# Designing a nanobody against monooxygenase YcnE

The target is monooxygenase YcnE: MLIVHAKLPILPEKREEFLGAVTGLIEASNAEEGVLSYRLFESVDTPNEFLMFEHYVDDAALTTHLQSPHFQAAGGALGGWLSGPPSVTKHEAGEGVDVPLG

The starting nanobody, numbered sequentially along its chain: QVQLVETGGGLVQPGGSLRLSCTASGFTGKIFMQYWVRQAPGKGLEWLSGIGSNERFKSYARSVKGRFTISRDNAKNTLYLQMNSLQPDDTAVYFCVKLFLDEEDVEFDFYWGQGTQVTVSS

Structure prediction before any mutation:
Amino acid sequence: MLIVHAKLPILPEKREEFLGAVTGLIEASNAEEGVLSYRLFESVDTPNEFLMFEHYVDDAALTTHLQSPHFQAAGGALGGWLSGPPSVTKHEAGEGVDVPLG
Amino acid sequence: QVQLVETGGGLVQPGGSLRLSCTASGFTGKIFMQYWVRQAPGKGLEWLSGIGSNERFKSYARSVKGRFTISRDNAKNTLYLQMNSLQPDDTAVYFCVKLFLDEEDVEFDFYWGQGTQVTVSS
């Protein structure tokens, strides 16, 4: 399984445009068969620093996502919203197990 | 074997203009994002401007907005930075950076040019 972190620093004046546009990306990405999770988070300590948390079944699923029309469209627009370079890391992971919480 | 070559730097008087070029060769895959950054003497790297795969979408640091314009020519695989109203604080080594995405190998690679010196002085 793969976990991908995409850290996105966003211009304050482009925040709302970014958030409005990524709603569609998130919805379409979660509809992909090989995508286990696709969720956007924001750093509480650093406003406008976002993390896309992405969880894929395998490398083929990630490849399919990168070739998708919704990913390509987001990449085309993202350059206009960034306040700095993005950071993307890929992590290989085993199966997750639920931890009982009482 | 990806090579990025910056040209267009040099010595210019305050208020002058320069156009930087960055030409890519030897690459496979798509250029996903492209940036200009600079490093002034004794300082860290400063991000200046970025352009995505759709050239309509550009961003600029506050320090250069209105004076610098990023653009590209896909037929020549070349990224440009038009720099107007240059001041002594713009003196730096300017680097182009390109993010390549190889969809088949699922690889994200940043490549840097060697830099071009811009000096703004009387």

All structures and outcomes described here are model predictions, not experimental measurements.

## The binding loops and the target surface around G79

The first mutant, Y35H/G50L/E103S, is predicted to bind far worse than the starting design. Originally, Y35 in CDR1 rests against target P85 and P86, while G50 in CDR2 and E103 in CDR3 only graze the target. The mutant cannot be placed reliably, so its contacts offer no explanation. The starting sequence remains the working design.

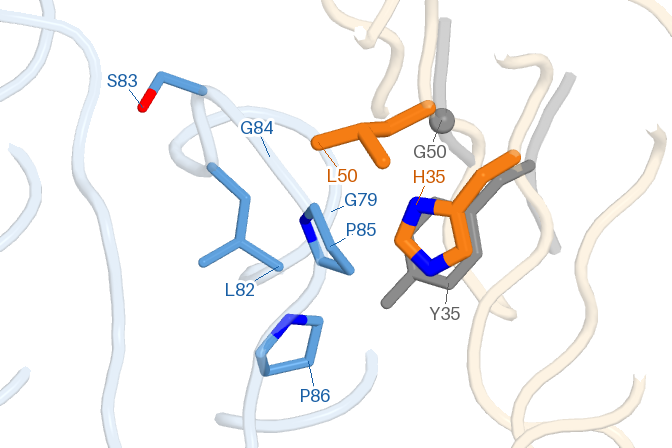
Y35H/G50L near target G79, P85 and P86, with old side chains in gray, new ones in orange and target residues in blue. These views use one predicted model apiece and draw its polar contacts as dashes; the text goes by what most predictions agree on, which may be fewer bonds.

With K58N/S59W/E103H, predicted affinity decreases sharply. S59 in CDR2 normally hydrogen-bonds to the backbone of target G79 and L82. Tryptophan may be too bulky for so close an approach, but the mutant has no dependable binding geometry, and the other substitutions could contribute.

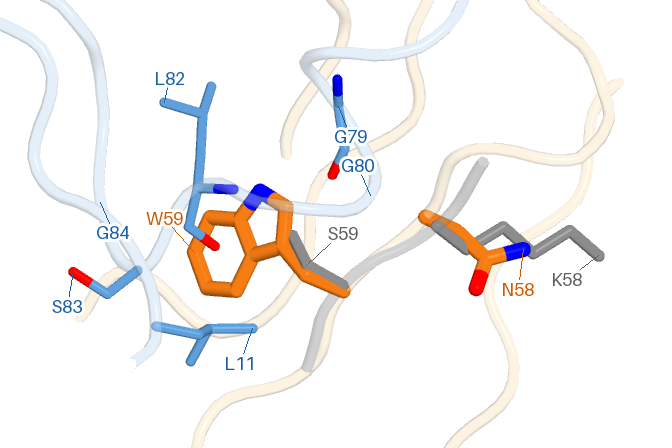
K58N/S59W overlaid on the working design's pose, near target G79, G80 and L82.

G29Y/M33F/V106P is predicted to bind better and becomes the working design. In CDR1, F33 keeps methionine's contacts with target L82 and P86 and exchanges L78 for G79, while position 29 makes no lasting contact either way. In CDR3, V106 lies against target L62 and T63, whereas P106 meets D59 and L62 and forms a backbone hydrogen bond to K90. Proline may hold the loop in a suitable shape, though its contribution is not isolated.

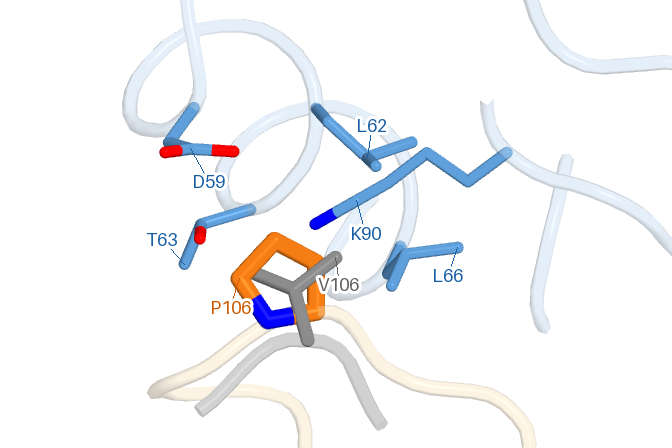
V106P among target D59, L62, T63 and K90.

The predicted effect of S53D/P106R is strongly negative. It replaces both the new proline and a CDR2 serine that hydrogen-bonds to the backbone of target G76. Unlike serine, a charged aspartate side chain cannot donate a hydrogen bond, but with no trustworthy model of the complex this explanation is tentative.

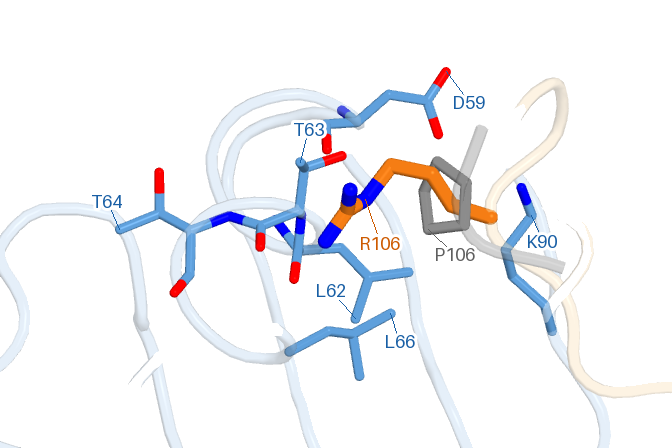
P106R overlaid on the working design's pose, near target D59, L62 and K90.

G50R/I51V/S53D is much less likely to bind, by the model. G50 and I51 in CDR2 only skim target G79 in the working design, and the mutant finds no convincing placement. Arginine may crowd the space left by glycine, or S53D may cost the bond to target G76.

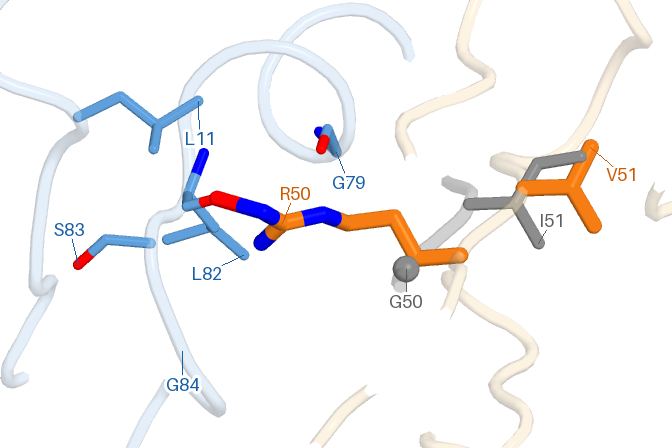
G50R/I51V near target G79, L82 and S83.

## CDR3 and the target helix around T63

Predicted affinity falls steeply with G50Y/E103Y. In the working design, E103 now hydrogen-bonds to target Q72, touches Q67 and bonds through its backbone to T63. The mutant's position is too uncertain to show whether tyrosine disrupts these contacts or fails to fit at binder position 50.

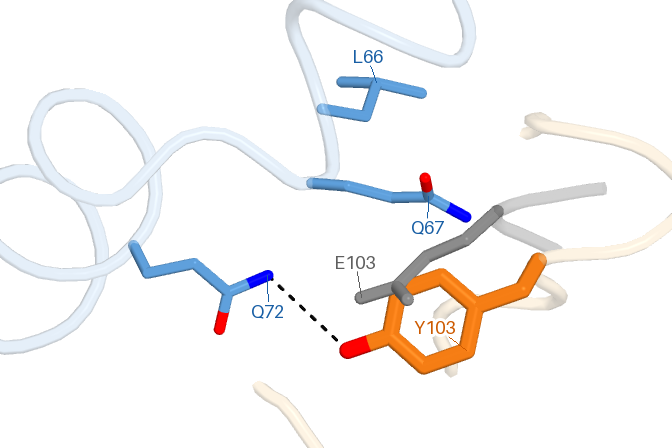
E103Y beside target L66, Q67 and Q72.

G50A/P106L is predicted to bind far more weakly, again without a reliable pose. Leucine is hydrophobic but lacks the ring that restrains proline's backbone, which may matter for the bond to target K90. Even the small methyl group added at binder position 50 could share the blame.

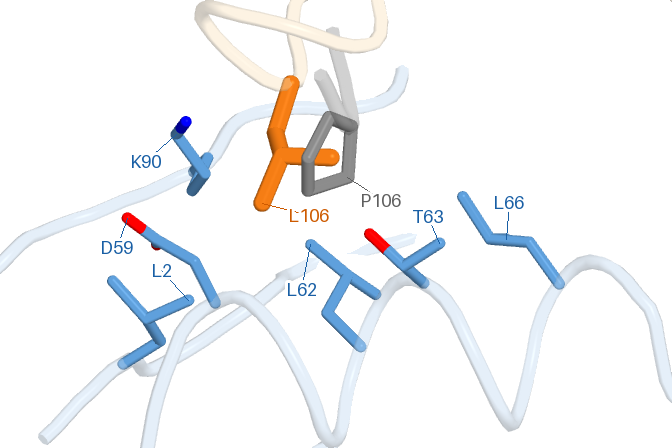
P106L near target D59, L62 and K90.

For E103N/P106E, the predicted effect is negative. N103 keeps none of glutamate's steady contacts with target T63, Q67 and Q72. E106 gives up proline's packing against target D59 and L62 and only brushes K90, despite their opposite charges. The hydrogen bond from binder S53 to target G76 and the backbone pairing of binder S59 with target G79 also disappear, suggesting that changes in CDR3 can unsettle CDR2.

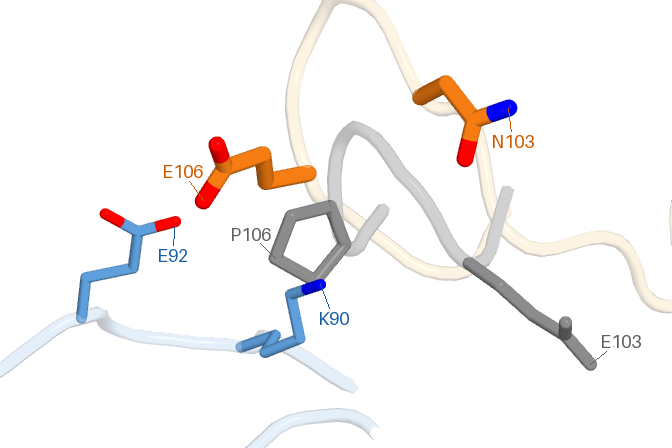
E103N/P106E with target K90 and E92, the old binder overlaid on the new pose.

## CDR1 and CDR2 along the glycine-rich helix

S59L alone causes a large decrease in predicted affinity. Serine lies against target G80, pairs backbone to backbone with G79 and hydrogen-bonds to the main chain of G79 and L82. Leucine adds bulk and removes the hydroxyl. No credible complex emerges, but this single substitution shows that the model is sensitive to the position.

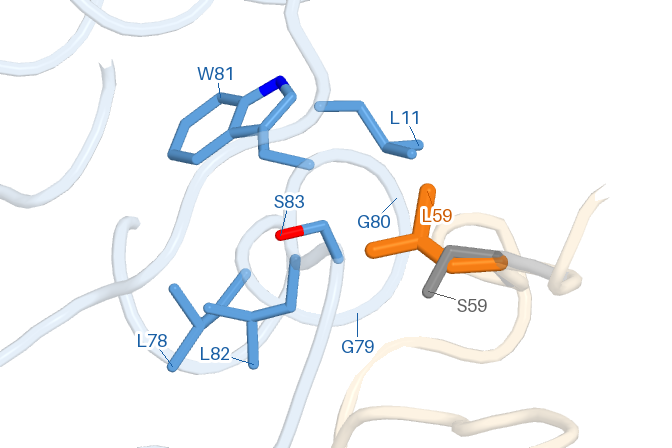
S59L overlaid on the working design's pose, beside target G79, G80 and L82.

S59K is also predicted to bind much worse and cannot be positioned with confidence. Lysine can donate hydrogen bonds, but from the end of a long, charged chain. Together with the leucine and tryptophan mutants, this suggests that the backbone of target G79 and L82 calls for a short polar partner.

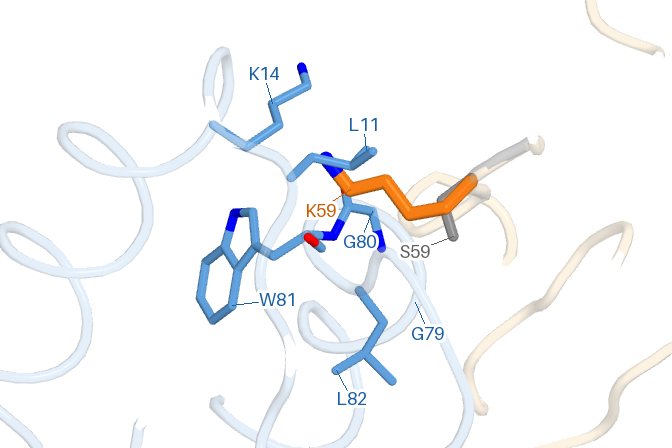
S59K overlaid on the working design's pose, near target K14, G79 and L82.

F32H/F57Y is less likely to bind, by the model. F32 in CDR1 contacts target F71 and G75, while the smaller, more polar histidine retains only G75. In CDR2, Y57 keeps phenylalanine's contacts with target G76 and A77. The lost aromatic contact at position 32 is therefore the likelier cause, although the substitutions are not tested separately.

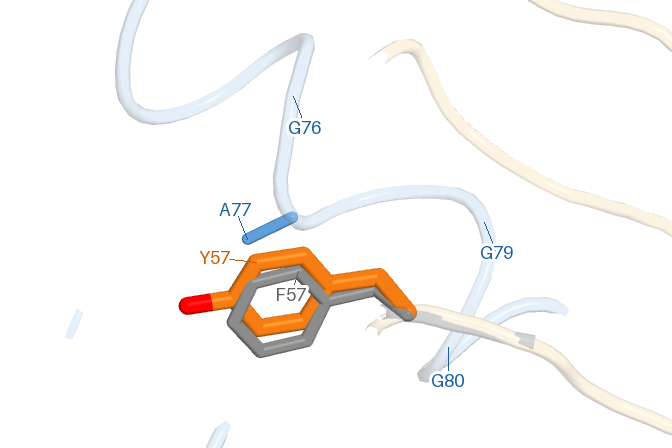
F57Y beside target G76 and A77.

## Side chains facing the target helices

With E103F, predicted affinity increases, and the substitution joins the working design. This CDR3 position loses its hydrogen bond to target Q72, but keeps the backbone bond to T63 and the contact with Q67, and now reaches L66. Covering that leucine with a ring plausibly outweighs the lost polar bond. The gain comes even though binder L101 leaves target L66 and binder D105 approaches the like-charged target D59.

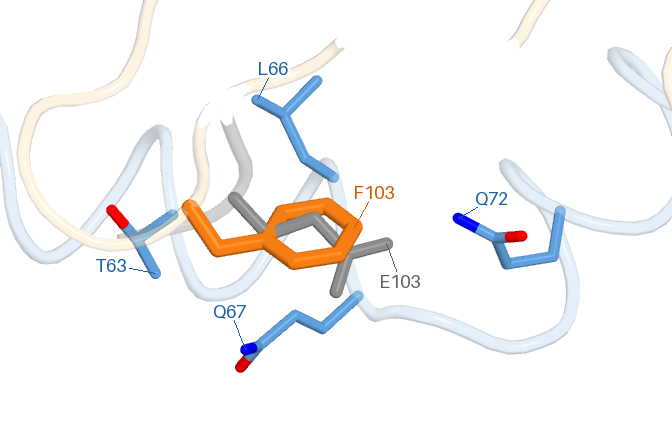
E103F among target T63, L66, Q67 and Q72.

F32I is predicted to bind more weakly. Isoleucine loses target F71 and scarcely reaches G75, so hydrophobicity alone seems a poor substitute for phenylalanine's length and flat ring. Elsewhere, binder S53 loses its bond to target G76, and binder L101 shifts from target F71 to L66. Binder D105 no longer sits close to target D59, but any relief is evidently insufficient.

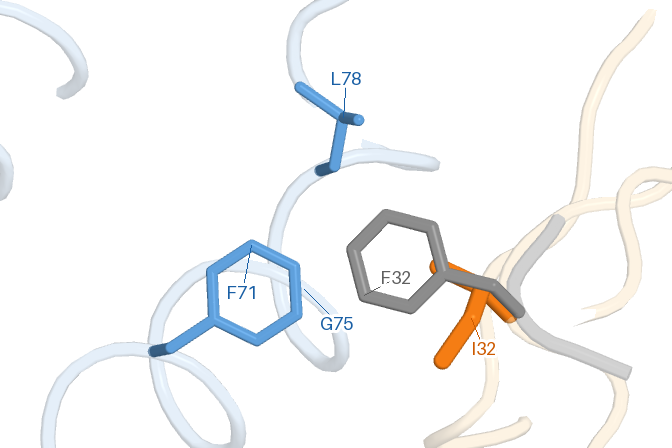
F32I near target F71, G75 and L78.

F57M/D102E is predicted to bind more tightly, and both substitutions are carried forward. In the preceding working design, F57 contacts only target A77, whereas M57 extends across G76, A77, G80 and W81. A flexible chain may follow this glycine-rich surface better than a rigid ring does. Position 102 in CDR3 goes from no stable contact to a marginal one with target L66, so methionine is the more plausible, though unproven, source of the gain.

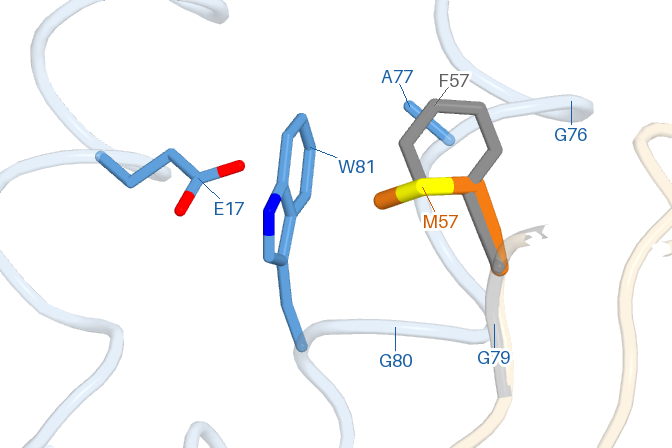
F57M beside target G76, A77, G80 and W81.

M57I/F103L has a strongly negative predicted effect. The branched I57 retains target A77 and G80 but loses G76 and W81. L103 loses target L66 and the backbone bond to T63, keeping only faint contact with T63 and Q67. Binder S59 also loses its backbone pairing with target G79. Both replacements are hydrophobic, which suggests that reach and shape matter at one or both sites.

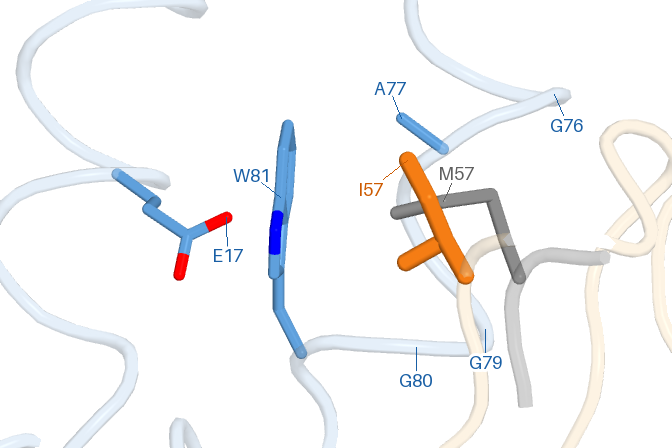
M57I near target G76, A77, G80 and W81.

P106Y greatly decreases predicted affinity. Tyrosine leans on target T63 in place of proline's contacts with D59, L62 and K90. Nearby, binder F103 loses both its bond to target T63 and its contact with L66. This single substitution supports the idea that proline organizes CDR3, and fits the losses in mutants carrying arginine, leucine or glutamate here.

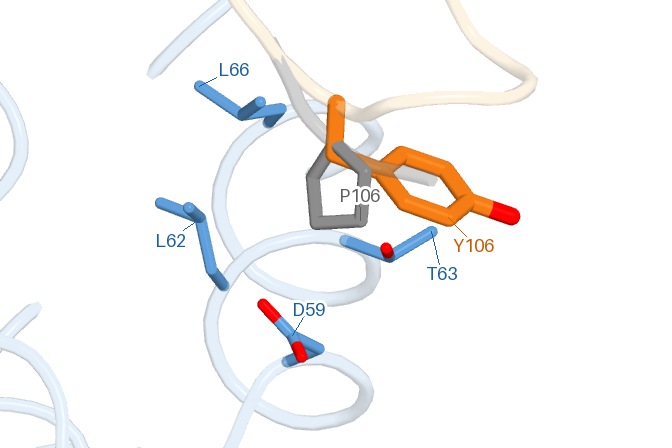
P106Y among target D59, L62, T63 and L66.

## CDR1 and CDR2 from target F71 to P86

By the model, F33E is less likely to bind. Phenylalanine fits against target G79, L82 and P86, where the helix gives way to a loop. Glutamate trades this packing for a hydrogen bond to the G79 backbone, probably too little to repay placing a charge by a nonpolar patch. Binder Y35 regains target P86, but binder S53 and M57 both lose their hold on target G76.

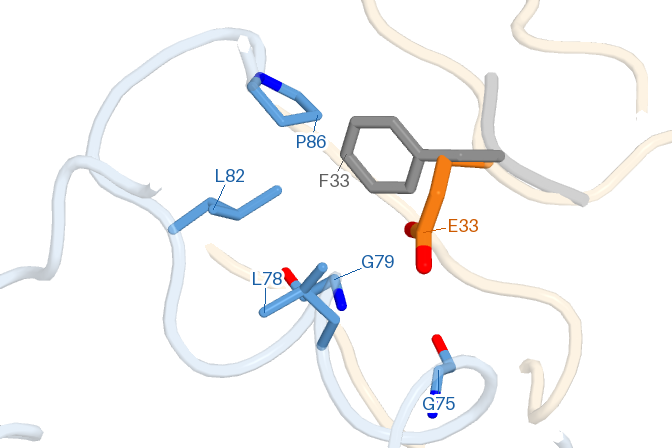
F33E beside target G79, L82 and P86.

F32I, now made in the working design containing M57 and E102, is predicted to bind far worse. Isoleucine again loses target F71 and hardly meets G75, and this time binder M57 slips off target G76. The preference for phenylalanine holds in both backgrounds, although the contacts do not clearly explain the larger penalty here.

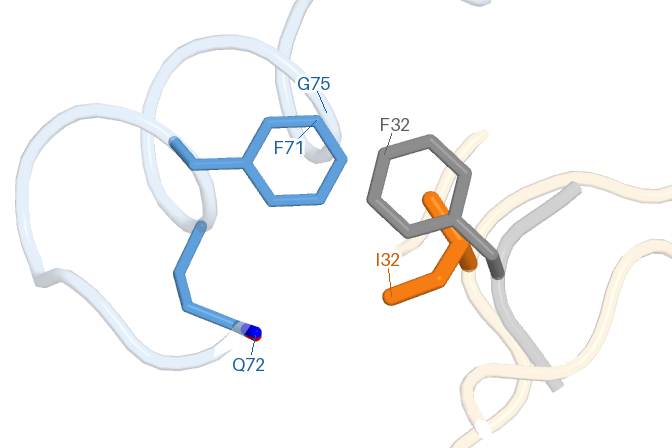
F32I near target F71, Q72 and G75.

N54L brings a large drop in predicted affinity. At this CDR2 position, both residues lie against target G76 and pair with it backbone to backbone, and binder F108 even gains a contact with target F71. The contacts do not account for this result.

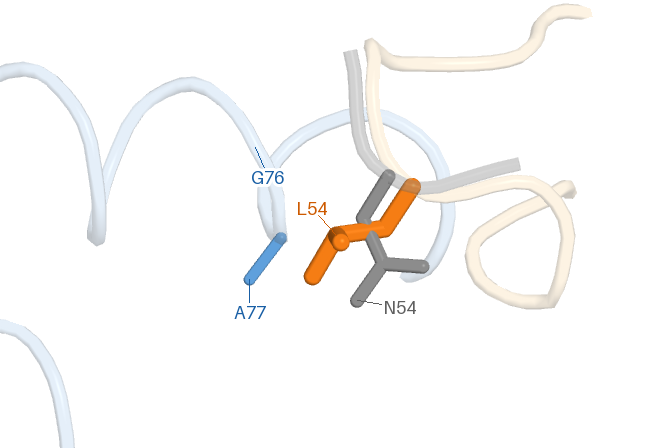
N54L beside target G76 and A77.

## The whole interface

The best design overall carries G29Y/M33F/F57M/D102E/E103F/V106P: QVQLVETGGGLVQPGGSLRLSCTASGFTYKIFFQYWVRQAPGKGLEWLSGIGSNERMKSYARSVKGRFTISRDNAKNTLYLQMNSLQPDDTAVYFCVKLFLEFEDPEFDFYWGQGTQVTVSS

It is predicted to bind far better than the starting nanobody, with moderate confidence in the modelled interface.

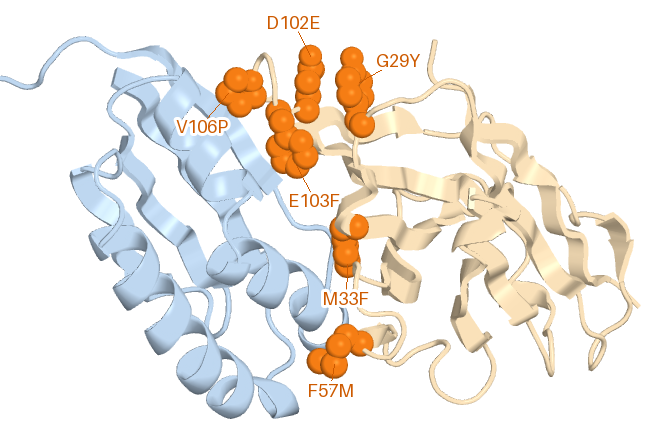
The final complex, with the target in pale blue, the binder in pale orange and side chains that differ from the start as orange spheres.

Along the target's glycine-rich helix and the following loop, the predictions favor close nonpolar packing combined with hydrogen bonds to the backbone. In CDR1, this means phenylalanine at 32 against target F71 and G75, and at 33 against G79, L82 and P86. In CDR2, it means a flexible methionine at 57 reaching target W81, a small serine at 59 bonding to G79 and L82, and asparagine at 54, for reasons that remain unclear. Binder S53 also bonds to this helix, but is never changed alone.

In CDR3, the predictions favor phenylalanine at 103 against target L66 and Q67, and proline at 106 beside D59, L62 and K90. The final model also has a salt bridge from binder E107 to target K90 and contacts from binder K30, W47, L101 and F108, none of them tested by substitution.

The predictions argue against larger side chains at 59, a negative charge at 33, leucine at 54, and loss of the ring at 32 or the proline at 106. Every mutant that replaces G50 is predicted to bind far worse, though each carries other substitutions too. Hydrophobicity alone is not enough: the favored side chains appear to fit the local surface while preserving the backbone hydrogen bonds around them.